The binder covers a surface of the target where several strands meet neighbouring helices and loops, with nonpolar side chains bordered by charged ones. The target is a bacterial type I restriction enzyme R protein N-terminal domain-containing protein, possibly just one domain of it. Nothing has been tested at the bench: structures and binding outcomes are all model predictions.

Target sequence: MADISHFIREYQNFQSTFRKTSFDSDNSQYLCNDESQSVLNFDKVLAEKYPDSNVRPKSFDALYVYENIIFCIEFKNQKPSQINNQDICEKLTAGKAELDTLLQSLNIQSNNYNFAYCVAYKKCIEPRDRYKCGIDKGKILFGLKQYKNEGLVKEIFTQDVDFFTKEFKKQFQKELTC

Starting design, a 66-residue minibinder: QESRSDRILRRFRFRNYIDLFEDFAEAMGDPGSPDAEYEFDDFFEPFRDEMSAEDLEELRDRFRRR

Computed backbone of the complex, before any changes:
């Protein structure tokens, strides 16, 4: 039975960084500047599988693997109030379905892993609203909670990029420079 | 028994609440003020379904000791 390391090796040509996968082409901006950590550029994995963008499923940007946790990461260079709920939900549901298909094609059992969907949105810069922004960070936003309740993924985090920078340092001792 | 990955993800969730707690405690100023328990409960009510009772009580104990 193959494991997630086999999946990463099979797709090693799509190895990337948080910086590259966080690029917002509409605004020519990087949401995260870190180049030190390896992620899989899942958007490009699907672009190779579906060369015609008109039939390509929506999906999340990057995969970060830590032990048996698979972080499925969507970067949004938008404030939470500007993010389209249907778009974010479709990226999770369609993206996870494709990920499960790819894992199964390599004889990797999805149920051996804990999946976490992470929506990393634009940092709150308004200092006087920091308290209110903190409350929003604690909630599962965009109507995503149903997918945790249904068990599509084990966890869902809808947070700004600073949360993920801080938590990767604290939990994995990985220095992210976002 | 909780797996290592379950513990890591729970710690991710709990750490976010610690950061919220620090912001709440700073905004409150004096944790000994009247109705401190009510204000704590009101602030954390939106997270009741996402935070375990054990984790919520740990934050409450931390607030009382400040």
């Amino acid at each position: 039975m193959a494991d997630i390391s086999h999946f990463i090796r099979e797709y090693q040509n799509f190895q990337s960084t948080f910086r590259k996968t966080s690029f917002d082409s509409d605004n020519s901006q990087y949401l995260c500047n870190d180049e030190s950590q390896s992620v899989l550029n899942f958007d490009k994995v699907l672009a190779e599988k579906y060369p015609d963008s008109n039939v390509r499923p929506k999906s999340f940007d990057a995969l970060y693997v830590y032990e048996n946790i698979i972080f499925c990461i969507e970067f949004k260079n938008q404030k939470p109030s500007q993010i389209n709920n249907q778009d974010i939900c479709e990226k999770l549901t369609a993206g996870k379905a494709e990920l499960d298909t790819l894992l199964q094609s390599l004889n990797i059992q999805s149920n051996n892993y804990n999946f976490a969907y992470c929506v990393a949105y634009k940092k709150c810069i308004e200092p006087r609203d920091r308290y209110k922004c903190g409350i929003d960070k604690g909630k599962i936003l965009f109507g995503l909670k149903q997918y945790k309740n249904e068990g599509l993924v084990k966890e869902i985090f809808t947070q700004d990029v600073d949360f993920f920078t801080k938590e990767f340092k604290k939990q994995f001792q990985k220095e992210l420079t976002c | 028994q909780e797996s290592r990955s379950d513990r890591i993800l729970r710690r991710f969730r709990f750490r976010n609440y610690i950061d919220l707690f620090e912001d709440f405690a700073e905004a409150m100023g004096d944790p000994g003020s009247p109705d401190a328990e009510y204000e704590f409960d009101d602030f954390f009510e939106p997270f009741r379904d996402e935070m375990s009772a054990e984790d919520l009580e740990e934050l409450r104990d931390r607030f009382r000791r400040r």

The binder's first helix makes most of the initial contacts, with others coming from its second helix and the loop after it. Each trial edits the working design, the best so far, and is compared with it.

Trial 1 changes serine 3 to leucine, arginine 11 to tyrosine and arginine 13 to histidine, and predicted affinity stays about level. In the first helix, Tyr11 settles against the target's Gln171, but His13 gives up the arginine's salt bridge to Glu155 and hydrogen bond to the Ile156 backbone. Leu3, in the opening loop, finds no lasting partner. Gains and losses may cancel, and the edits are dropped.

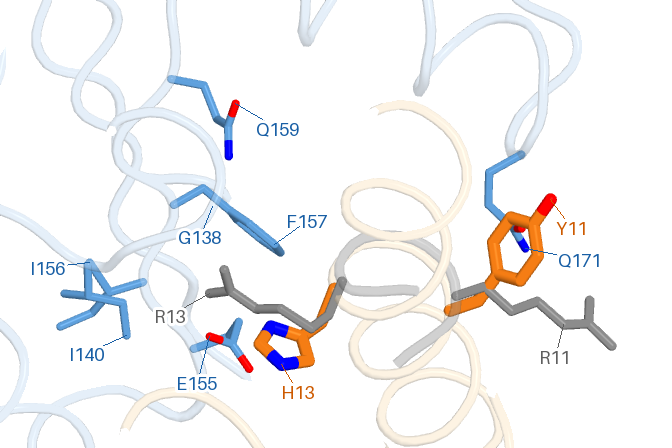
Arginine 13 to histidine and arginine 11 to tyrosine near the target's Glu155, Phe157 and Gln171, with old side chains gray, new ones orange and target residues blue. The close-ups each come from a single predicted structure, whose polar contacts are dashed; the text follows the consensus of the predictions, so the two can differ.

Trial 2 changes serine 5 to arginine, isoleucine 8 to phenylalanine and arginine 15 to histidine, and scores below the working design. Ser5 had a hydrogen bond to the target's Asn114, Ile8 lay against Tyr66, Ile69 and Phe172, and Arg15 touched Glu167. The variant cannot be placed reliably, so its contacts offer no explanation. It is set aside.

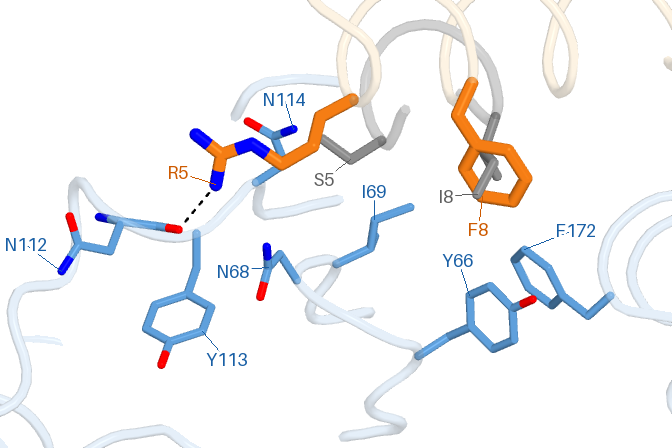
Serine 5 to arginine and isoleucine 8 to phenylalanine beside the target's Tyr66, Ile69, Asn114 and Phe172.

Trial 3 changes leucine 9 to tyrosine, phenylalanine 12 to glutamine and glutamate 50 to serine. A large drop in affinity is predicted, and none is kept. Leu9 and Phe12 had shared the nonpolar patch around the target's Phe71 and Phe157, while Glu50 reached Lys145 from the loop. Polar groups may be costly on that patch, but the variant's position is uncertain and no edit can be singled out.

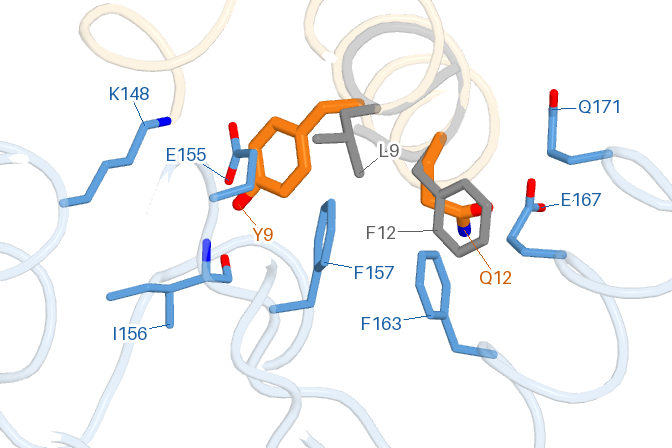
Leucine 9 to tyrosine and phenylalanine 12 to glutamine, laid onto the earlier design's pose, near the target's Glu155, Phe157 and Phe163.

Trial 4 changes arginine 13 to tryptophan, which is expected to enhance affinity and enters the working design. The arginine formed a salt bridge with the target's Glu155 but sat near the like-charged Lys148. Tryptophan keeps a hydrogen bond to Glu155 and spreads over Gly138, Lys139, Ile140 and Phe157. Its broad ring probably covers this surface better than arginine or the small histidine. The binder's Tyr17 also gains a hydrogen bond to the Gly138 backbone.

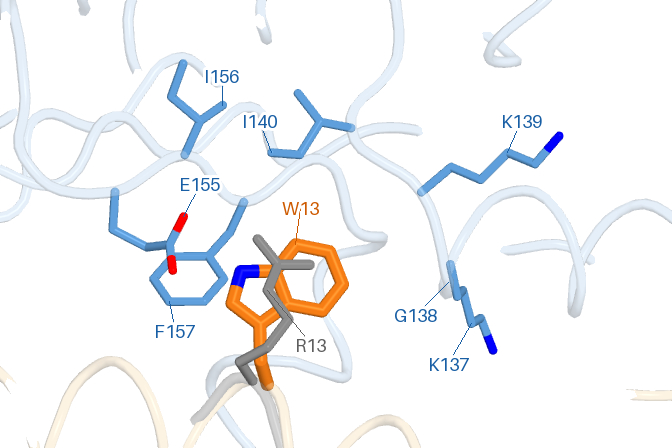
Arginine 13 to tryptophan among the target's Gly138, Lys139, Ile140, Glu155 and Phe157.

Trial 5 changes phenylalanine 12 to histidine, leucine 20 to threonine and phenylalanine 47 to leucine. The variant scores far below the working design and is discarded. Phe12 had occupied the target's aromatic patch, Leu20 rested on Gly134, and Phe47 covered Ile135, Gly138 and Lys139. Each replacement is smaller or more polar, so lost nonpolar contact is plausible, though no dependable bound structure confirms it.

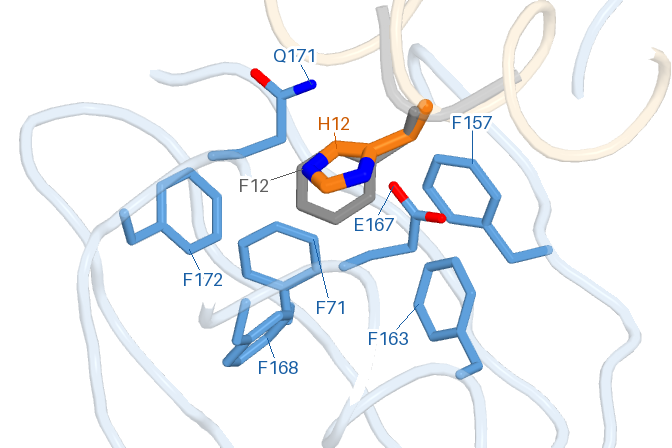
Phenylalanine 12 to histidine by the target's Phe71, Phe157, Phe163 and Phe168.

Trial 6 changes isoleucine 8 to valine, phenylalanine 47 to glycine and glutamate 50 to glutamine. These are expected to reduce affinity sharply and are not retained. Valine shortens a side chain that touched the target's Ile69 and Phe172, glycine removes the ring over Ile135, and glutamine removes a charge beside Lys139. The new placement is again uncertain. This trial and the last both replace Phe47, which is suggestive but does not isolate it.

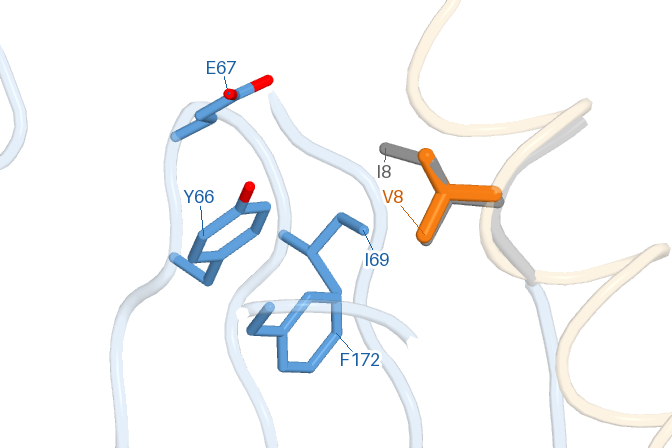
Isoleucine 8 to valine near the target's Tyr66, Ile69 and Phe172.

Trial 7 changes tyrosine 17 to phenylalanine and scores below the working design. The ring still lies on the target's Gly138, but without a hydroxyl it loses the hydrogen bond to that residue's backbone. Glycine leaves its backbone accessible, and a polar partner there appears worthwhile. Tyr17 stays.

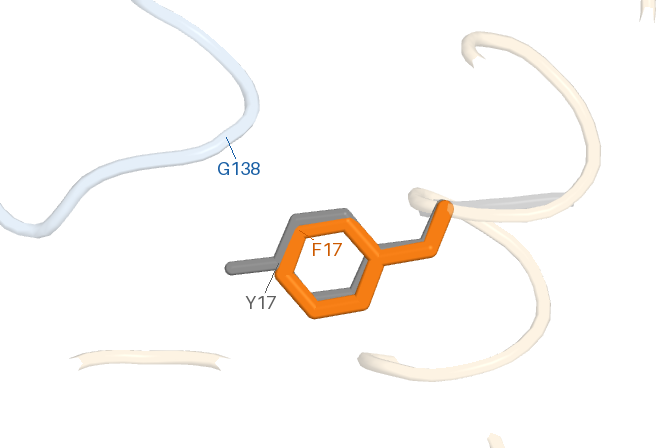
Tyrosine 17 to phenylalanine next to the target's Gly138.

Trial 8 changes phenylalanine 12 to methionine; an enhancement of affinity is predicted, and the edit is carried forward. Methionine keeps contact with the target's Phe71, Phe157, Phe163, Glu167 and Gln171 but no longer reaches Phe168 or Phe172. Nearby, the binder's Trp13 gains a hydrogen bond to the Ile156 backbone. A flexible chain may let the helix seat more comfortably than a rigid ring does, even though it touches less.

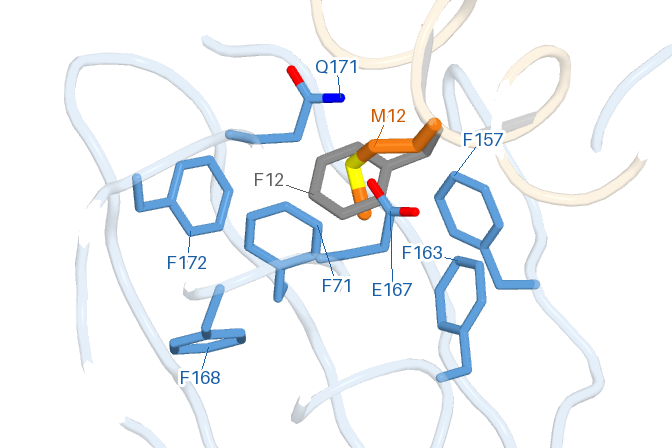
Phenylalanine 12 to methionine among the target's Phe71, Phe157, Phe163 and Glu167.

Trial 9 changes asparagine 16 to isoleucine, alanine 27 to glutamate and glycine 29 to proline. Together they score above the working design, and all are adopted. Ile16 trades a hydrogen bond to the target's Lys137 backbone for contact with Phe157 and Gln159, while keeping Phe163. Glu27 forms a salt bridge with Arg130, which alanine only grazed, and the binder's Phe24 now meets Arg130 and Tyr131. Pro29 stays off the target but might stiffen its loop. The credit cannot be divided among them.

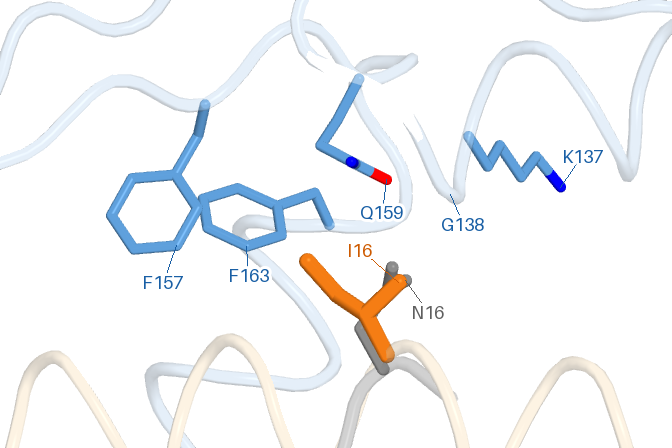
Asparagine 16 to isoleucine near the target's Lys137, Phe157, Gln159 and Phe163.

Trial 10 changes leucine 9 to phenylalanine, with little predicted effect on affinity. The ring keeps leucine's partners on the target's strands and adds Ala116. However, the binder's Asp6 loses its hydrogen bond to Asn114, and Trp13 loses its bond to the Ile156 backbone, perhaps offsetting the fuller fit. The working design is unchanged.

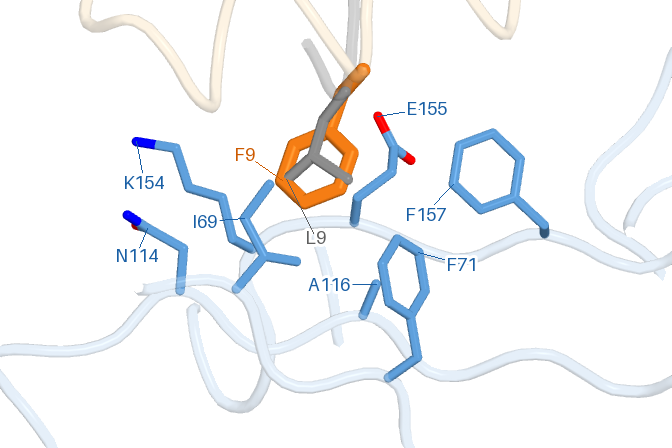
Leucine 9 to phenylalanine against the target's Ile69, Phe71, Ala116 and Phe157.

Trial 11 changes aspartate 6 to glutamate, leucine 9 to phenylalanine and aspartate 55 to asparagine. This combination is expected to enhance affinity and becomes the working design. Glu6 loses the hydrogen bond to the target's Asn114 but keeps the salt bridge to Lys154 and lays its longer chain against that lysine. Phe9 now reaches both Ala116 and Asn114, while Asn55, in the third helix, has no steady partner. Since Phe9 alone was neutral, the gain seems to need at least one of the other edits.

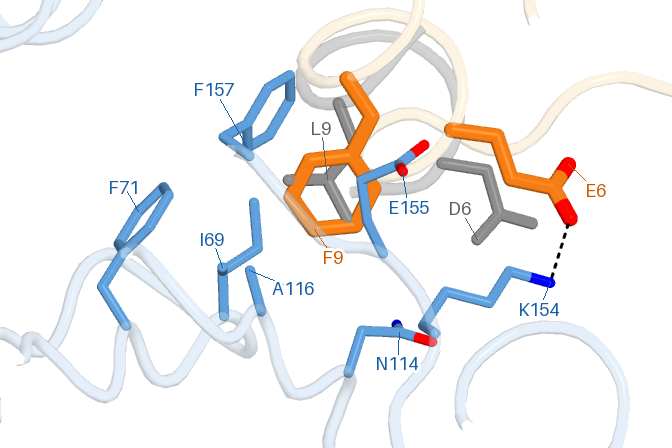
Leucine 9 to phenylalanine and aspartate 6 to glutamate by the target's Phe71, Asn114, Ala116 and Lys154.

Trial 12 changes serine 5 to phenylalanine and scores about even with the working design. The ring remains against the target's Ile69 and Asn114 and adds Asn68, but cannot make serine's hydrogen bond to Asn114. The exchange looks balanced, and Ser5 remains.

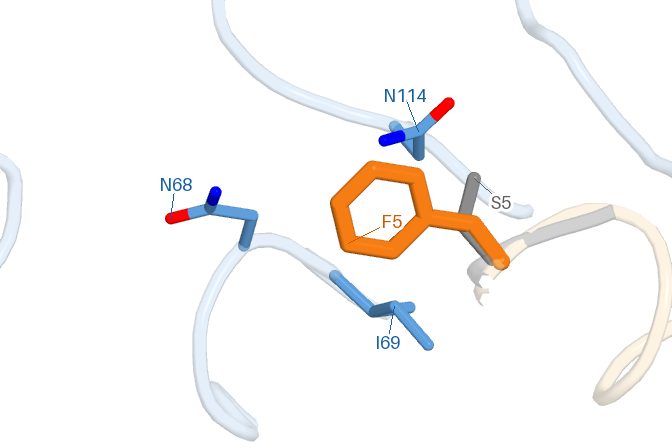
Serine 5 to phenylalanine beside the target's Asn68, Ile69 and Asn114.

Trial 13 changes isoleucine 8 to valine, leaving expected affinity much the same. The shorter side chain keeps the target's Ile69 and lets go of Tyr66, a contact that seems dispensable. This points toward the other edits as the cause of trial 6's drop, although the design has changed since then. Ile8 is retained.

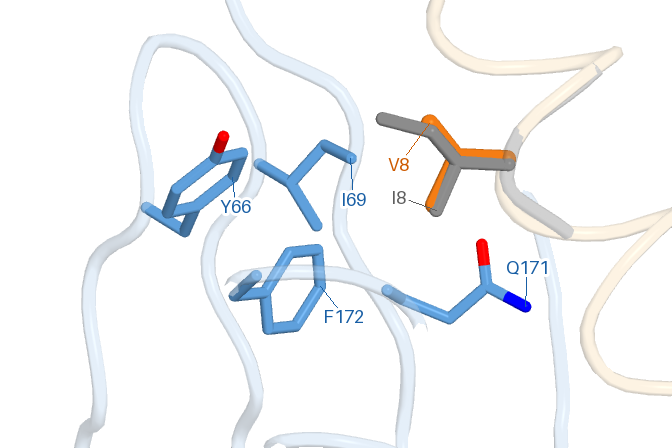
Isoleucine 8 to valine next to the target's Tyr66 and Ile69.

Trial 14 changes arginine 4 to methionine, tryptophan 13 to tyrosine and aspartate 23 to glutamine. Reduced affinity is predicted, so they are left behind. Met4 loses the salt bridge to the target's Glu67. Tyr13 bonds to the Ile156 backbone but gives up Ile140 and the hydrogen bond to Glu155, while Gln23 adds contact with Arg130. The drop fits a preference for tryptophan's larger ring, without establishing it.

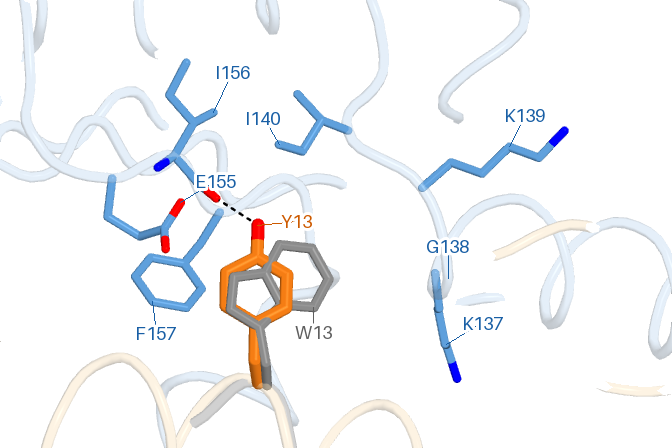
Tryptophan 13 to tyrosine near the target's Ile140, Glu155, Ile156 and Phe157.

Trial 15 changes arginine 4 to glycine, serine 5 to alanine and phenylalanine 24 to leucine, and the variant scores roughly level. The salt bridge to the target's Glu67 and hydrogen bond to Asn114 both disappear. Leu24 keeps Arg130 and Tyr131 and adds Gly134, and the binder's Glu26 replaces Glu27 as Arg130's partner. The polar contacts at the start of the helix seem expendable, unless these other shifts compensate. Nothing is carried forward.

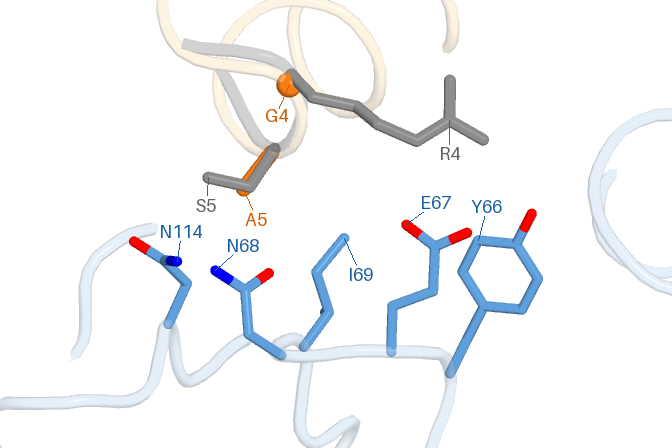
Serine 5 to alanine and arginine 4 to glycine by the target's Glu67, Ile69 and Asn114.

Trial 16 changes methionine 12 to lysine, with no clear shift in predicted affinity. Lysine still touches the target's Phe71 and Phe157 but loses Phe163 and Glu167. Its long hydrocarbon stem may stand in for methionine while the charged tip stays exposed, which the shorter glutamine and histidine would manage less easily. Met12 stays.

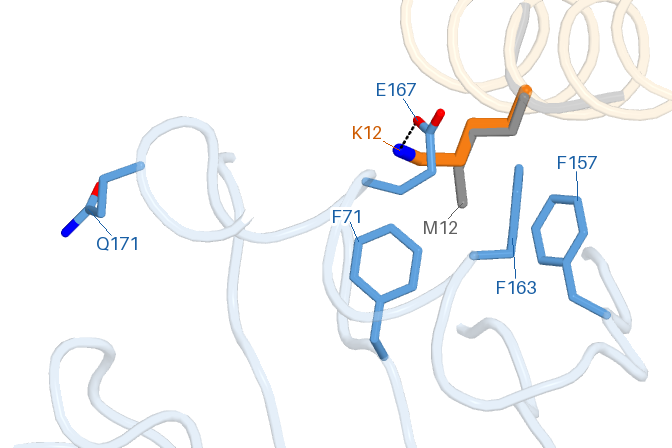
Methionine 12 to lysine near the target's Phe71, Phe157, Phe163 and Glu167.

Trial 17 changes phenylalanine 47 to glutamine, which is expected to reduce affinity greatly and is rejected. In the binder's loop, glutamine retains the target's Gly138 but loses Ile135. Tyr17 also loses its contact and hydrogen bond with Gly138. The ring probably both covers Ile135 and supports Tyr17, consistent with the large drops in the trials that put leucine or glycine here.

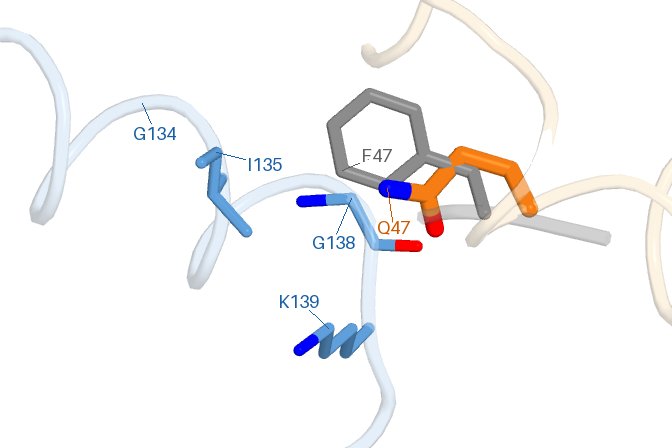
Phenylalanine 47 to glutamine beside the target's Gly134, Ile135, Gly138 and Lys139.

The best design overall is the one from trial 11, which scores far above the start and has a confidently predicted interface. It carries Glu6, Phe9, Met12, Trp13, Ile16, Glu27, Pro29 and Asn55.

Final design: QESRSERIFRRMWFRIYIDLFEDFAEEMPDPGSPDAEYEFDDFFEPFRDEMSAENLEELRDRFRRR

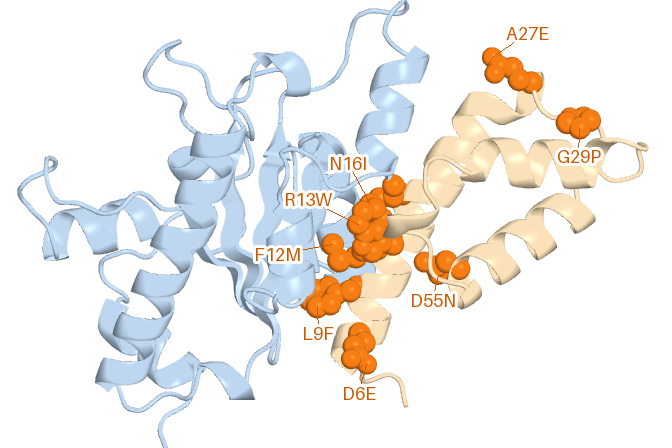
The whole final complex, with the target pale blue, the binder pale orange and side chains that differ from the start as orange spheres.

The predictions favor a binder whose first helix lays nonpolar side chains across the target's Phe71, Phe157 and Phe163. That means leucine or phenylalanine at position 9 and a long, flexible chain at 12, where methionine improves on phenylalanine and lysine is tolerated. Position 13 does best with tryptophan, spanning the target's Ile140, Glu155 and Phe157. Around the target's Ile135 and Gly138, the predictions favor phenylalanine at 47 and tyrosine at 17, with its hydroxyl bonded to the backbone.

Isoleucine at 16 and glutamates at 6 and 27, facing the target's Lys154 and Arg130, belong to favorable combinations, though their separate worth is unknown. Positions 4, 5 and 8 accept some variation. The clearest things to avoid are losing the ring at 47 and removing the hydroxyl at 17. Shorter polar side chains at 12 are also suspect, though they were tried only alongside other edits.